The target is a DUF4248 domain-containing protein from Bacteroides, possibly a single domain of it: MEEKFKPKSYSKTELSRKYNPHLCDRSAQRTLMKWIEHNKELSEQLICTGFSKMDRLFTPRQVQLIVSFLGEP

The starting binder is a 113-residue nanobody (VHH): QVQLQESGGGLVQAGGSLRLSCAASGNTSSIGYMGWYRQAPGKEREFVAAIFPNGNTDYADSVKGRFTISRDNAKNTVYLQMNSLKPEDTAVYYCASRGLRYWGQGTQVTVSS

Structure prediction before any mutation:
Amino acid sequence: MEEKFKPKSYSKTELSRKYNPHLCDRSAQRTLMKWIEHNKELSEQLICTGFSKMDRLFTPRQVQLIVSFLGEP
Amino acid sequence: QVQLQESGGGLVQAGGSLRLSCAASGNTSSIGYMGWYRQAPGKEREFVAAIFPNGNTDYADSVKGRFTISRDNAKNTVYLQMNSLKPEDTAVYYCASRGLRYWGQGTQVTVSS
Repeated sequence: MEEKFKPKSYSKTELSRKYNPHLCDRSAQRTLMKWIEHNKELSEQLICTGFSKMDRLFTPRQVQLIVSFLGEP
Repeated sequence: QVQLQESGGGLVQAGGSLRLSCAASGNTSSIGYMGWYRQAPGKEREFVAAIFPNGNTDYADSVKGRFTISRDNAKNTVYLQMNSLKPEDTAVYYCASRGLRYWGQGTQVTVSS
């Protein structure tokens, strides 16, 4: 009934695995970051939250933003 | 519960085209993004293409410009048009959604020289 995705902080690895659990960690991270980069509106809004490609974590706000564009993992 | 079913695979000569279909049934309100993945023998499964709830699409670099993903929302069906096929595209192709909570059985695509 319920595997509700919770809007909390996730590492890049954690969130990437939720979107692509059958890819290895490197490929899953690469894929998620490309999906974000290629979605111009999402990328612009993430930058406004202070996101950097060097960050290892997404804040709860950043996670909610990603989910609003890409759908729940 | 959602079920995904792939179809459209087969044997094709290099340079040819195939169109894969992925039909979703059941509680389709639970579907988020939908995507295609593939796995060749002895290799890791890789991302091929995705279509997101807002209609945006994305592709693996290796298929960009040759493959096109699309969706027919009325039929809850996602398509993968594969053009200019190469032997390197030979794999079992899987349709999946929501972190692979919903997963098809796979369809074989074989590209001969």

The site on the target combines helical residues, including Tyr19, Lys34, Trp35, His38 and Leu70, with loop residues, including Glu2, Asn20 to Cys24 and Gly71 to Pro73. Numbering runs sequentially along each chain and follows no antibody scheme.

Nothing here has been assayed: all structures and binding effects are computed. Each design mutates the parent, meaning the best design so far. The first parent is the starting nanobody, which the model cannot place reliably on the target.

## Design 1: position 99

The predicted consequence of p.Gly99Asp is weakened binding. The mutation puts a negative charge where the binder's CDR3 had no side chain. Neither version docks convincingly, so contacts cannot explain the loss.

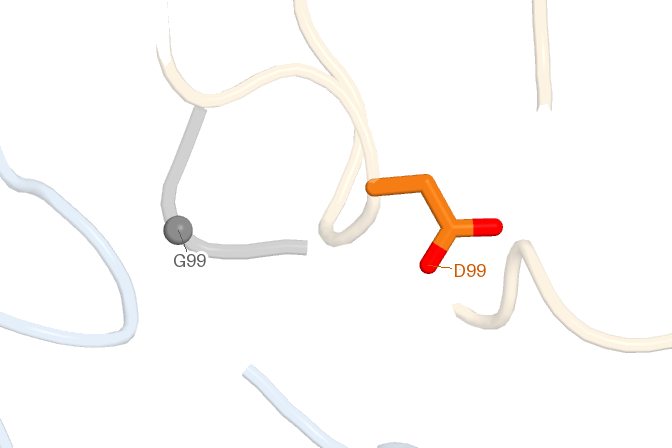
In this overlay of p.Gly99Asp, the old residue is gray and the new one orange; target residues, blue in close-ups, are too distant to appear. Only one of the repeated predictions is pictured each time, with dashes for its possible hydrogen bonds; the text goes by what most predictions agree on, which may be fewer bonds.

## Design 2: position 53

The predicted affinity conferred by p.Pro53Ser trails the parent's. Serine may loosen a stretch of CDR2 that proline restrains, but there is no dependable pose to check this against.

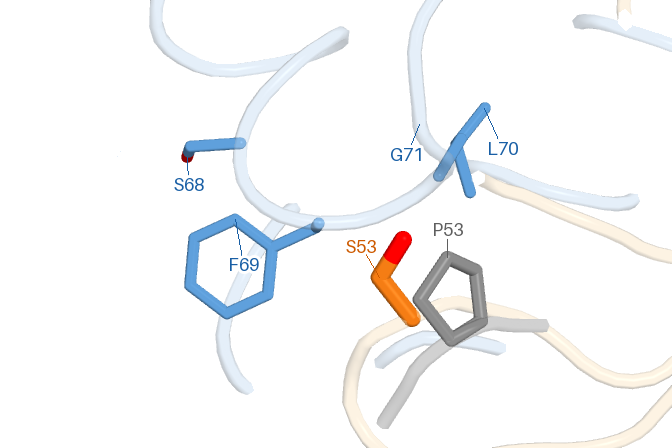
The p.Pro53Ser site is shown with target residues Ser68 to Gly71.

## Design 3: position 50

When it comes to p.Ala50Glu, modelled binding gets worse. A small CDR2 side chain becomes long and charged. Placement remains uncertain, leaving the cause unknown and the parent unchanged.

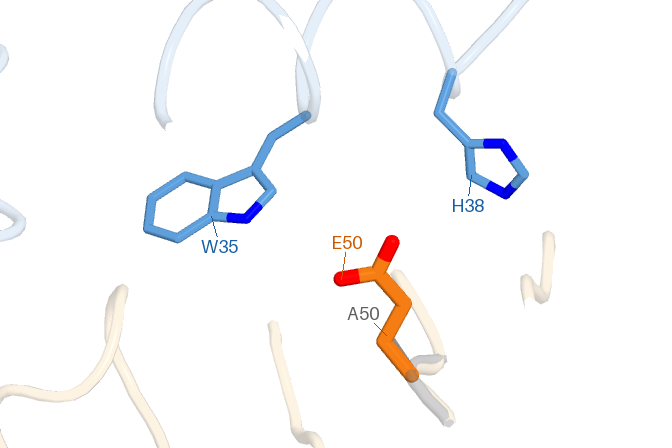
An overlay shows p.Ala50Glu with target Trp35 and His38.

## Design 4: position 98

Judged against the parent, p.Arg98Ile has a firmer predicted hold. A credible pose appears, with Ile98 of CDR3 resting against target Trp35. A compact hydrophobic side chain plausibly suits that aromatic surface better than a flexible, charged one. This design becomes the parent.

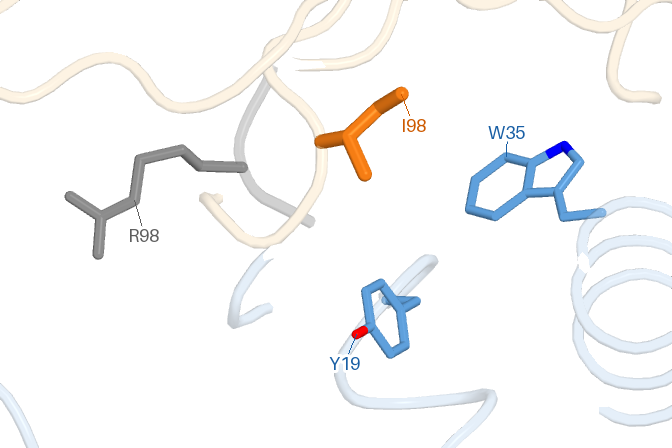
An overlay shows p.Arg98Ile with target Tyr19 and Trp35.

## Design 5: position 32

Binding after p.Gly32Asp is predicted to fall. The binder's Gly32, in CDR1, has no consistent contact with the target, yet with aspartate the pose becomes unreliable. No direct interaction accounts for this.

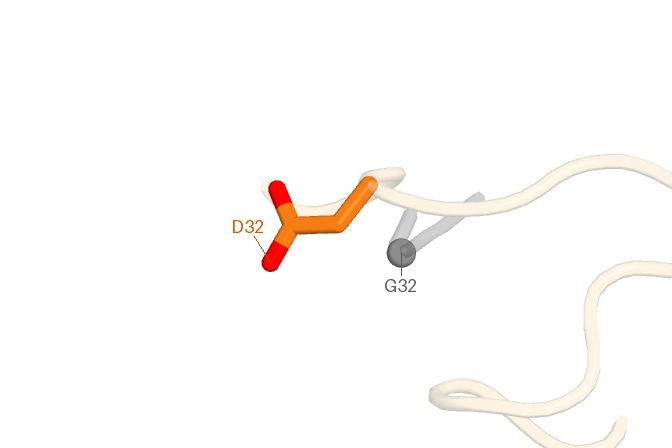
In this overlay of p.Gly32Asp, no target residue is near enough to draw.

## Design 6: position 58

The expected consequence of p.Asp58Ser is roughly preserved binding. Both CDR2 residues lie against target Trp35 and His38 and hydrogen-bond to the histidine, suggesting that the negative charge is dispensable. The parent keeps Asp58.

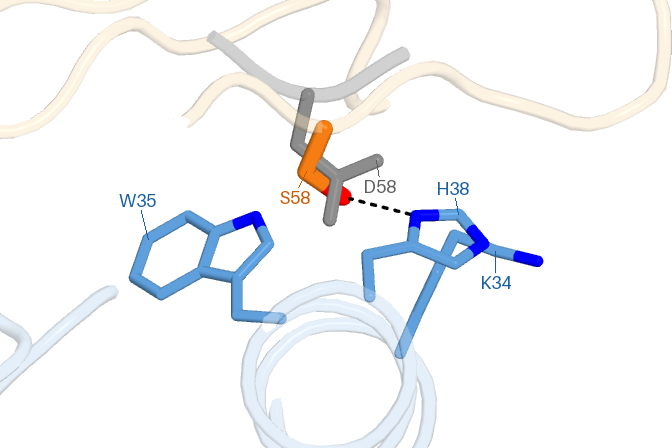
The p.Asp58Ser site is shown with target Lys34, Trp35 and His38.

## Design 7: position 99

With p.Gly99Pro, computed affinity falls short of the parent's. The binder's Gly99 forms a backbone-to-backbone hydrogen bond with target Tyr19, whereas the mutant has no reliable pose. Proline restricts the backbone and lacks an amide hydrogen, and either could disturb this close approach.

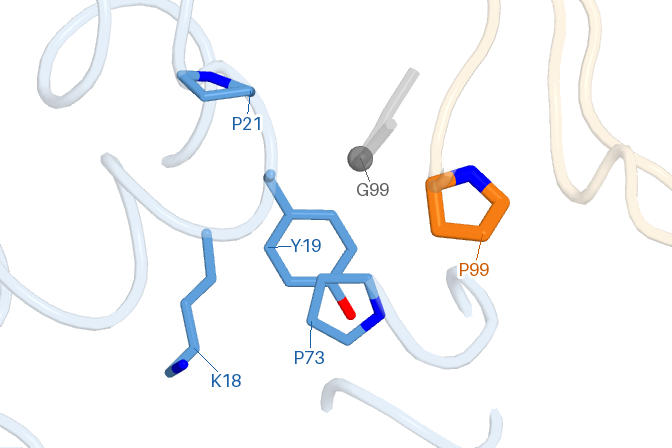
An overlay shows p.Gly99Pro with target Lys18, Tyr19, Pro21 and Pro73.

## Design 8: position 58

As for p.Asp58Met, predicted binding gets worse, and the model no longer settles on a pose. Methionine is a poor substitute for the oxygen-bearing side chains of aspartate and serine, so losing the hydrogen bond to target His38 is a likely cause.

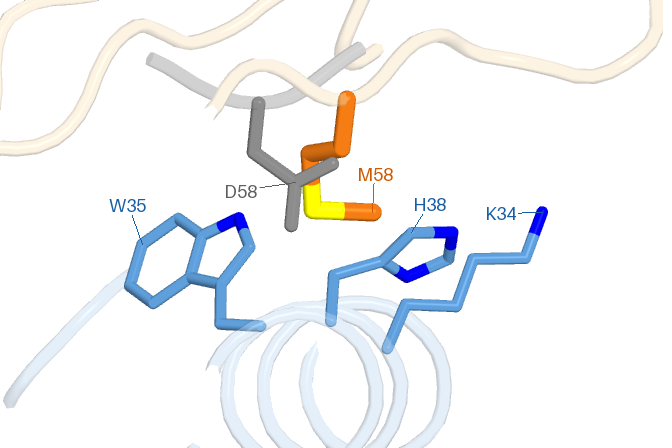
The p.Asp58Met site is shown with target Lys34, Trp35 and His38.

## Design 9: positions 33 and 58

Against the parent, the modelled hold of p.Tyr33Met/p.Asp58Glu is neither firmer nor looser. In CDR1, Met33 retains tyrosine's contact with target Tyr19 and also reaches Gly71. Glu58 keeps the packing against target Trp35 and His38 and the hydrogen bond to His38. Both look tolerated, although opposing effects could cancel. Neither is carried forward.

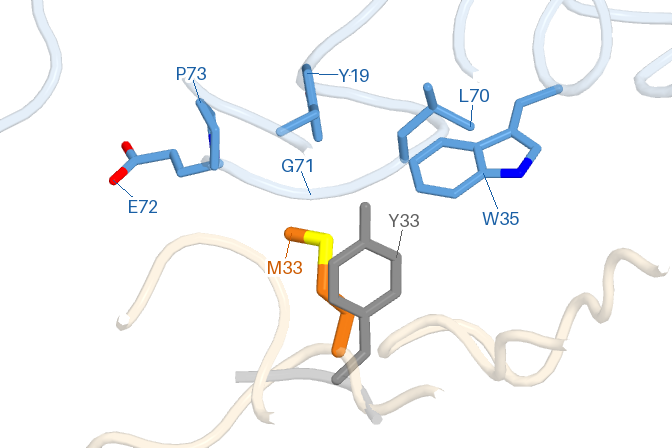
The p.Tyr33Met site is shown with target Tyr19, Trp35 and Leu70 to Pro73.

## Design 10: position 99

Binding after p.Gly99Tyr is predicted to drop sharply. No trustworthy pose remains to support the backbone bond to target Tyr19. Aspartate, proline and tyrosine have all fared worse than glycine, suggesting that this CDR3 position needs its small size or backbone freedom.

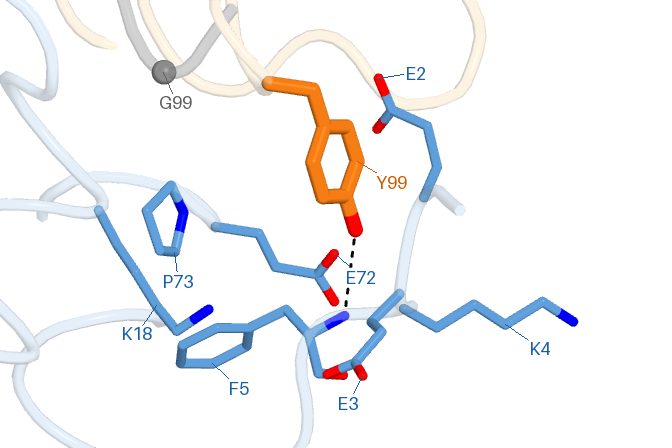
The p.Gly99Tyr site is shown with target residues including Glu2, Lys18, Glu72 and Pro73.

## Design 11: positions 58 and 59

The predicted consequence of p.Asp58Ser/p.Tyr59Trp is greatly strengthened binding. Ser58 keeps aspartate's contacts and adds a hydrogen bond to the backbone of target Lys34. Where Tyr59 only grazed target His38, Trp59 packs against it and hydrogen-bonds to it through the binder's backbone.

Elsewhere, binder Asn56 meets target Asn39 and binder Leu100 meets target Asn20 and Pro21, while the bond from Gly99 to target Tyr19 is lost. Serine alone was neutral, so the gain probably comes from the larger tryptophan ring or from the pair together. Both mutations enter the parent.

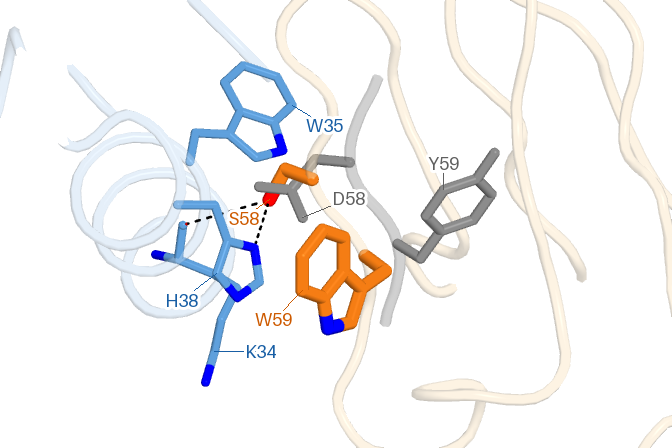
The p.Asp58Ser/p.Tyr59Trp sites are shown with target Lys34, Trp35 and His38.

## Design 12: position 32

The affinity expected from p.Gly32Asp exceeds the current parent's. Like glycine, Asp32 has no lasting target contact. However, binder Ile98 gains contacts with target Tyr19 and Gly71, while binder Tyr33 leaves Tyr19. The effect may be indirect, through loop shape. The same mutation lost ground in design 5, so its value seems to depend on the surrounding sequence. It is carried forward.

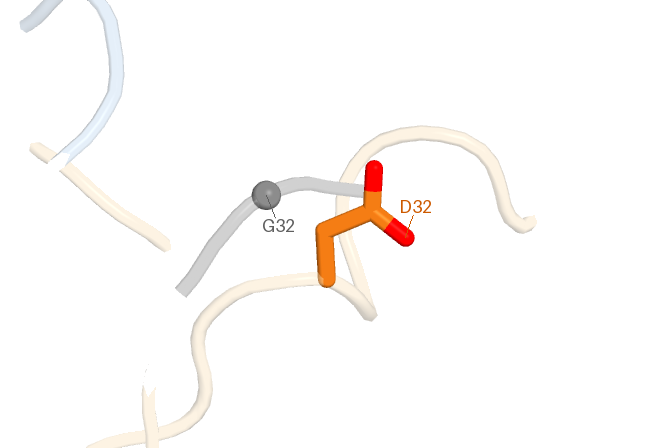
The p.Gly32Asp site is shown with no target residue close enough to appear.

## Design 13: position 52

When it comes to p.Phe52Arg, modelled binding gets much worse. The parent's Phe52, in CDR2, nestles against target Trp35 and Leu70, but the mutant cannot be placed with confidence. Burying a charge against these hydrophobic residues is probably costly.

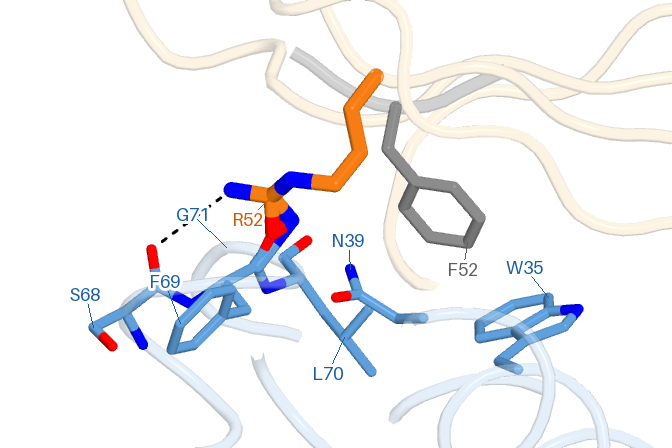
The p.Phe52Arg site is shown with target Trp35, Asn39 and Ser68 to Gly71.

## Design 14: position 52

Judged against the parent, p.Phe52His has a far looser predicted hold, again without a dependable pose. Histidine keeps an aromatic ring, but a smaller, more polar one. Taken with arginine, this suggests that target Trp35 and Leu70 need a substantial nonpolar partner.

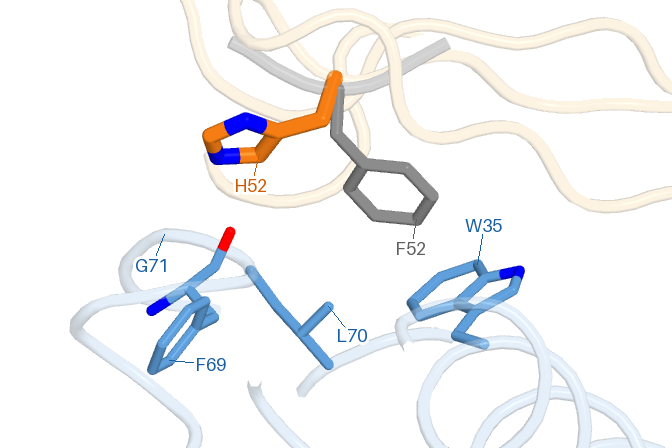
The p.Phe52His site is shown with target Trp35, Phe69, Leu70 and Gly71.

## Design 15: position 100

Binding after p.Leu100Tyr is predicted to improve. In CDR3, leucine touches target Asn20, Pro21 and His22, and tyrosine keeps only the last two. Meanwhile, the binder's framework residues Tyr37 and Arg45 gain contact with His22. A flat ring may fit better against proline and histidine. Tyr100 joins the parent.

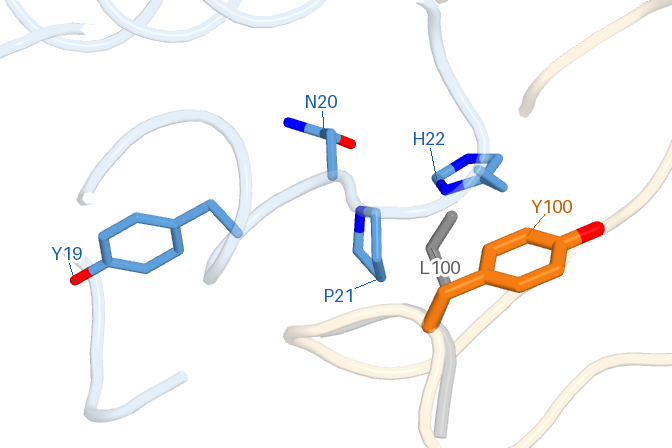
The p.Leu100Tyr site is shown with target residues Tyr19 to His22.

## Design 16: position 101

The computed consequence of p.Arg101Glu is severely weakened binding. Arg101, in CDR3, packs against target Glu2, forms a salt bridge with it and hydrogen-bonds to the backbone of target Pro73. The mutant has no reliable pose, plausibly because charge reversal turns attraction into repulsion.

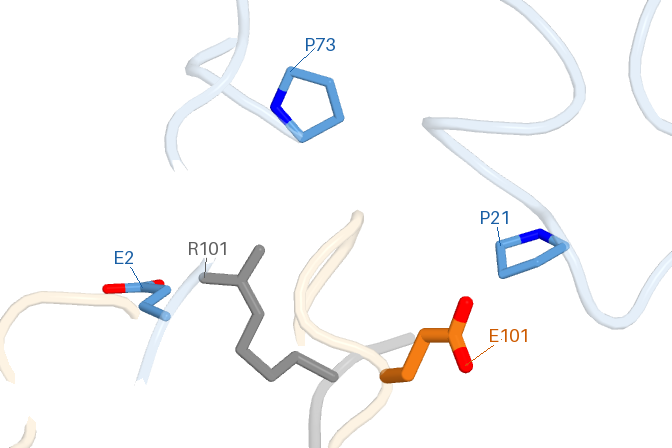
An overlay shows p.Arg101Glu with target Glu2, Pro21 and Pro73.

## Design 17: position 101

With p.Arg101Tyr, predicted affinity trails the parent's. Tyrosine lies against target Glu2 and Pro73 but makes neither the salt bridge nor the hydrogen bond. Binder Asn56 gains a hydrogen bond to the backbone of target His38, while binder Tyr37 and Arg45 lose target His22. Removing the positive charge appears costly, though less so than reversing it.

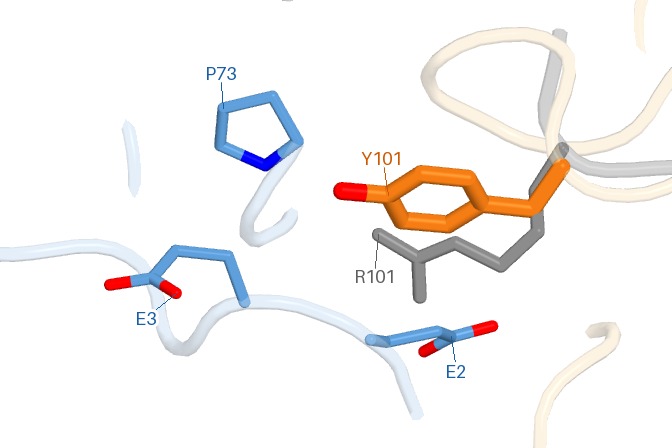
The p.Arg101Tyr site is shown with target Glu2, Glu3 and Pro73.

## Design 18: positions 58 and 101

As for p.Ser58Arg/p.Arg101Phe, modelled binding gets far worse, and the pose becomes uncertain. Arginine may crowd the spot where serine bonds to target Lys34 and His38, and phenylalanine cannot form a salt bridge with target Glu2. Their separate contributions are unknown.

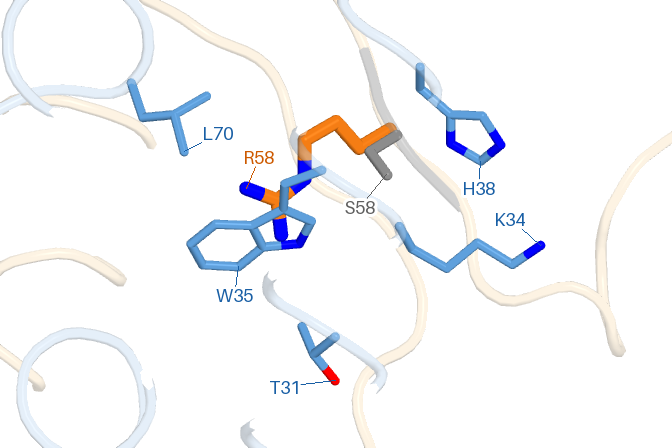
An overlay shows p.Ser58Arg with target Thr31, Lys34, Trp35, His38 and Leu70.

## Design 19: position 100

Against the parent, the predicted hold of p.Tyr100Phe is about the same. Phenylalanine keeps target Pro21 and His22 and adds Asn20. Binder Asn56 gains a hydrogen bond to the backbone of target His38, while binder Tyr37 and Arg45 lose target His22. The ring therefore seems to matter more than the hydroxyl or those framework contacts. The parent keeps Tyr100.

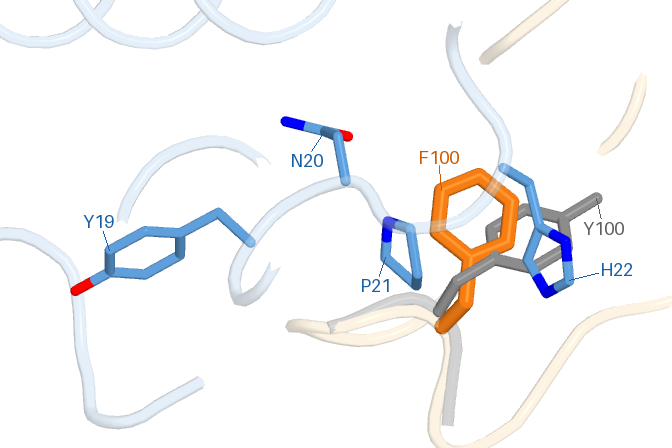
The p.Tyr100Phe site is shown with target residues Tyr19 to His22.

## What this target wants

The best overall is design 15, p.Gly32Asp/p.Asp58Ser/p.Tyr59Trp/p.Arg98Ile/p.Leu100Tyr, with a confidently modelled interface and far better predicted binding than the start: QVQLQESGGGLVQAGGSLRLSCAASGNTSSIDYMGWYRQAPGKEREFVAAIFPNGNTSWADSVKGRFTISRDNAKNTVYLQMNSLKPEDTAVYYCASIGYRYWGQGTQVTVSS

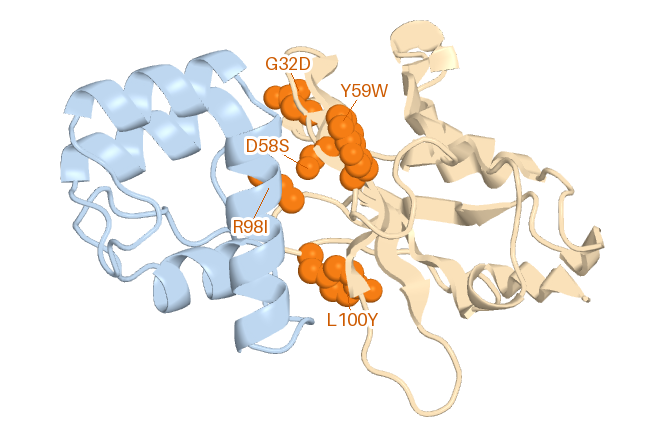
The final complex shows the target in pale blue, the binder in pale orange and the mutated side chains as orange spheres.

Around the target's Trp35, Leu70 and His38, the predictions favor a nonpolar ring at binder position 52, a hydrogen-bonding oxygen at 58, and tryptophan at 59, tested only alongside Ser58.

In CDR3, they favor hydrophobic Ile98, which ends up against target Tyr19, Gly71 and Glu72, and Gly99, whose backbone bond to Tyr19 is present again in the final model. Position 100 prefers an aromatic ring against target Pro21 and His22, and 101 a positive charge facing target Glu2. Asp32 helps only in the later background.

The binder's framework also contributes, although it was never mutated. Tyr37, Glu44 and Arg45 cover the target loop from Asn20 to Cys24, Phe47 meets target Thr31 and Trp35, and Asp61 forms a salt bridge with target Lys34.

The predictions argue against polar or charged replacements for the binder's Phe52, methionine at 58, replacing Gly99, and removing or, above all, reversing the charge of Arg101.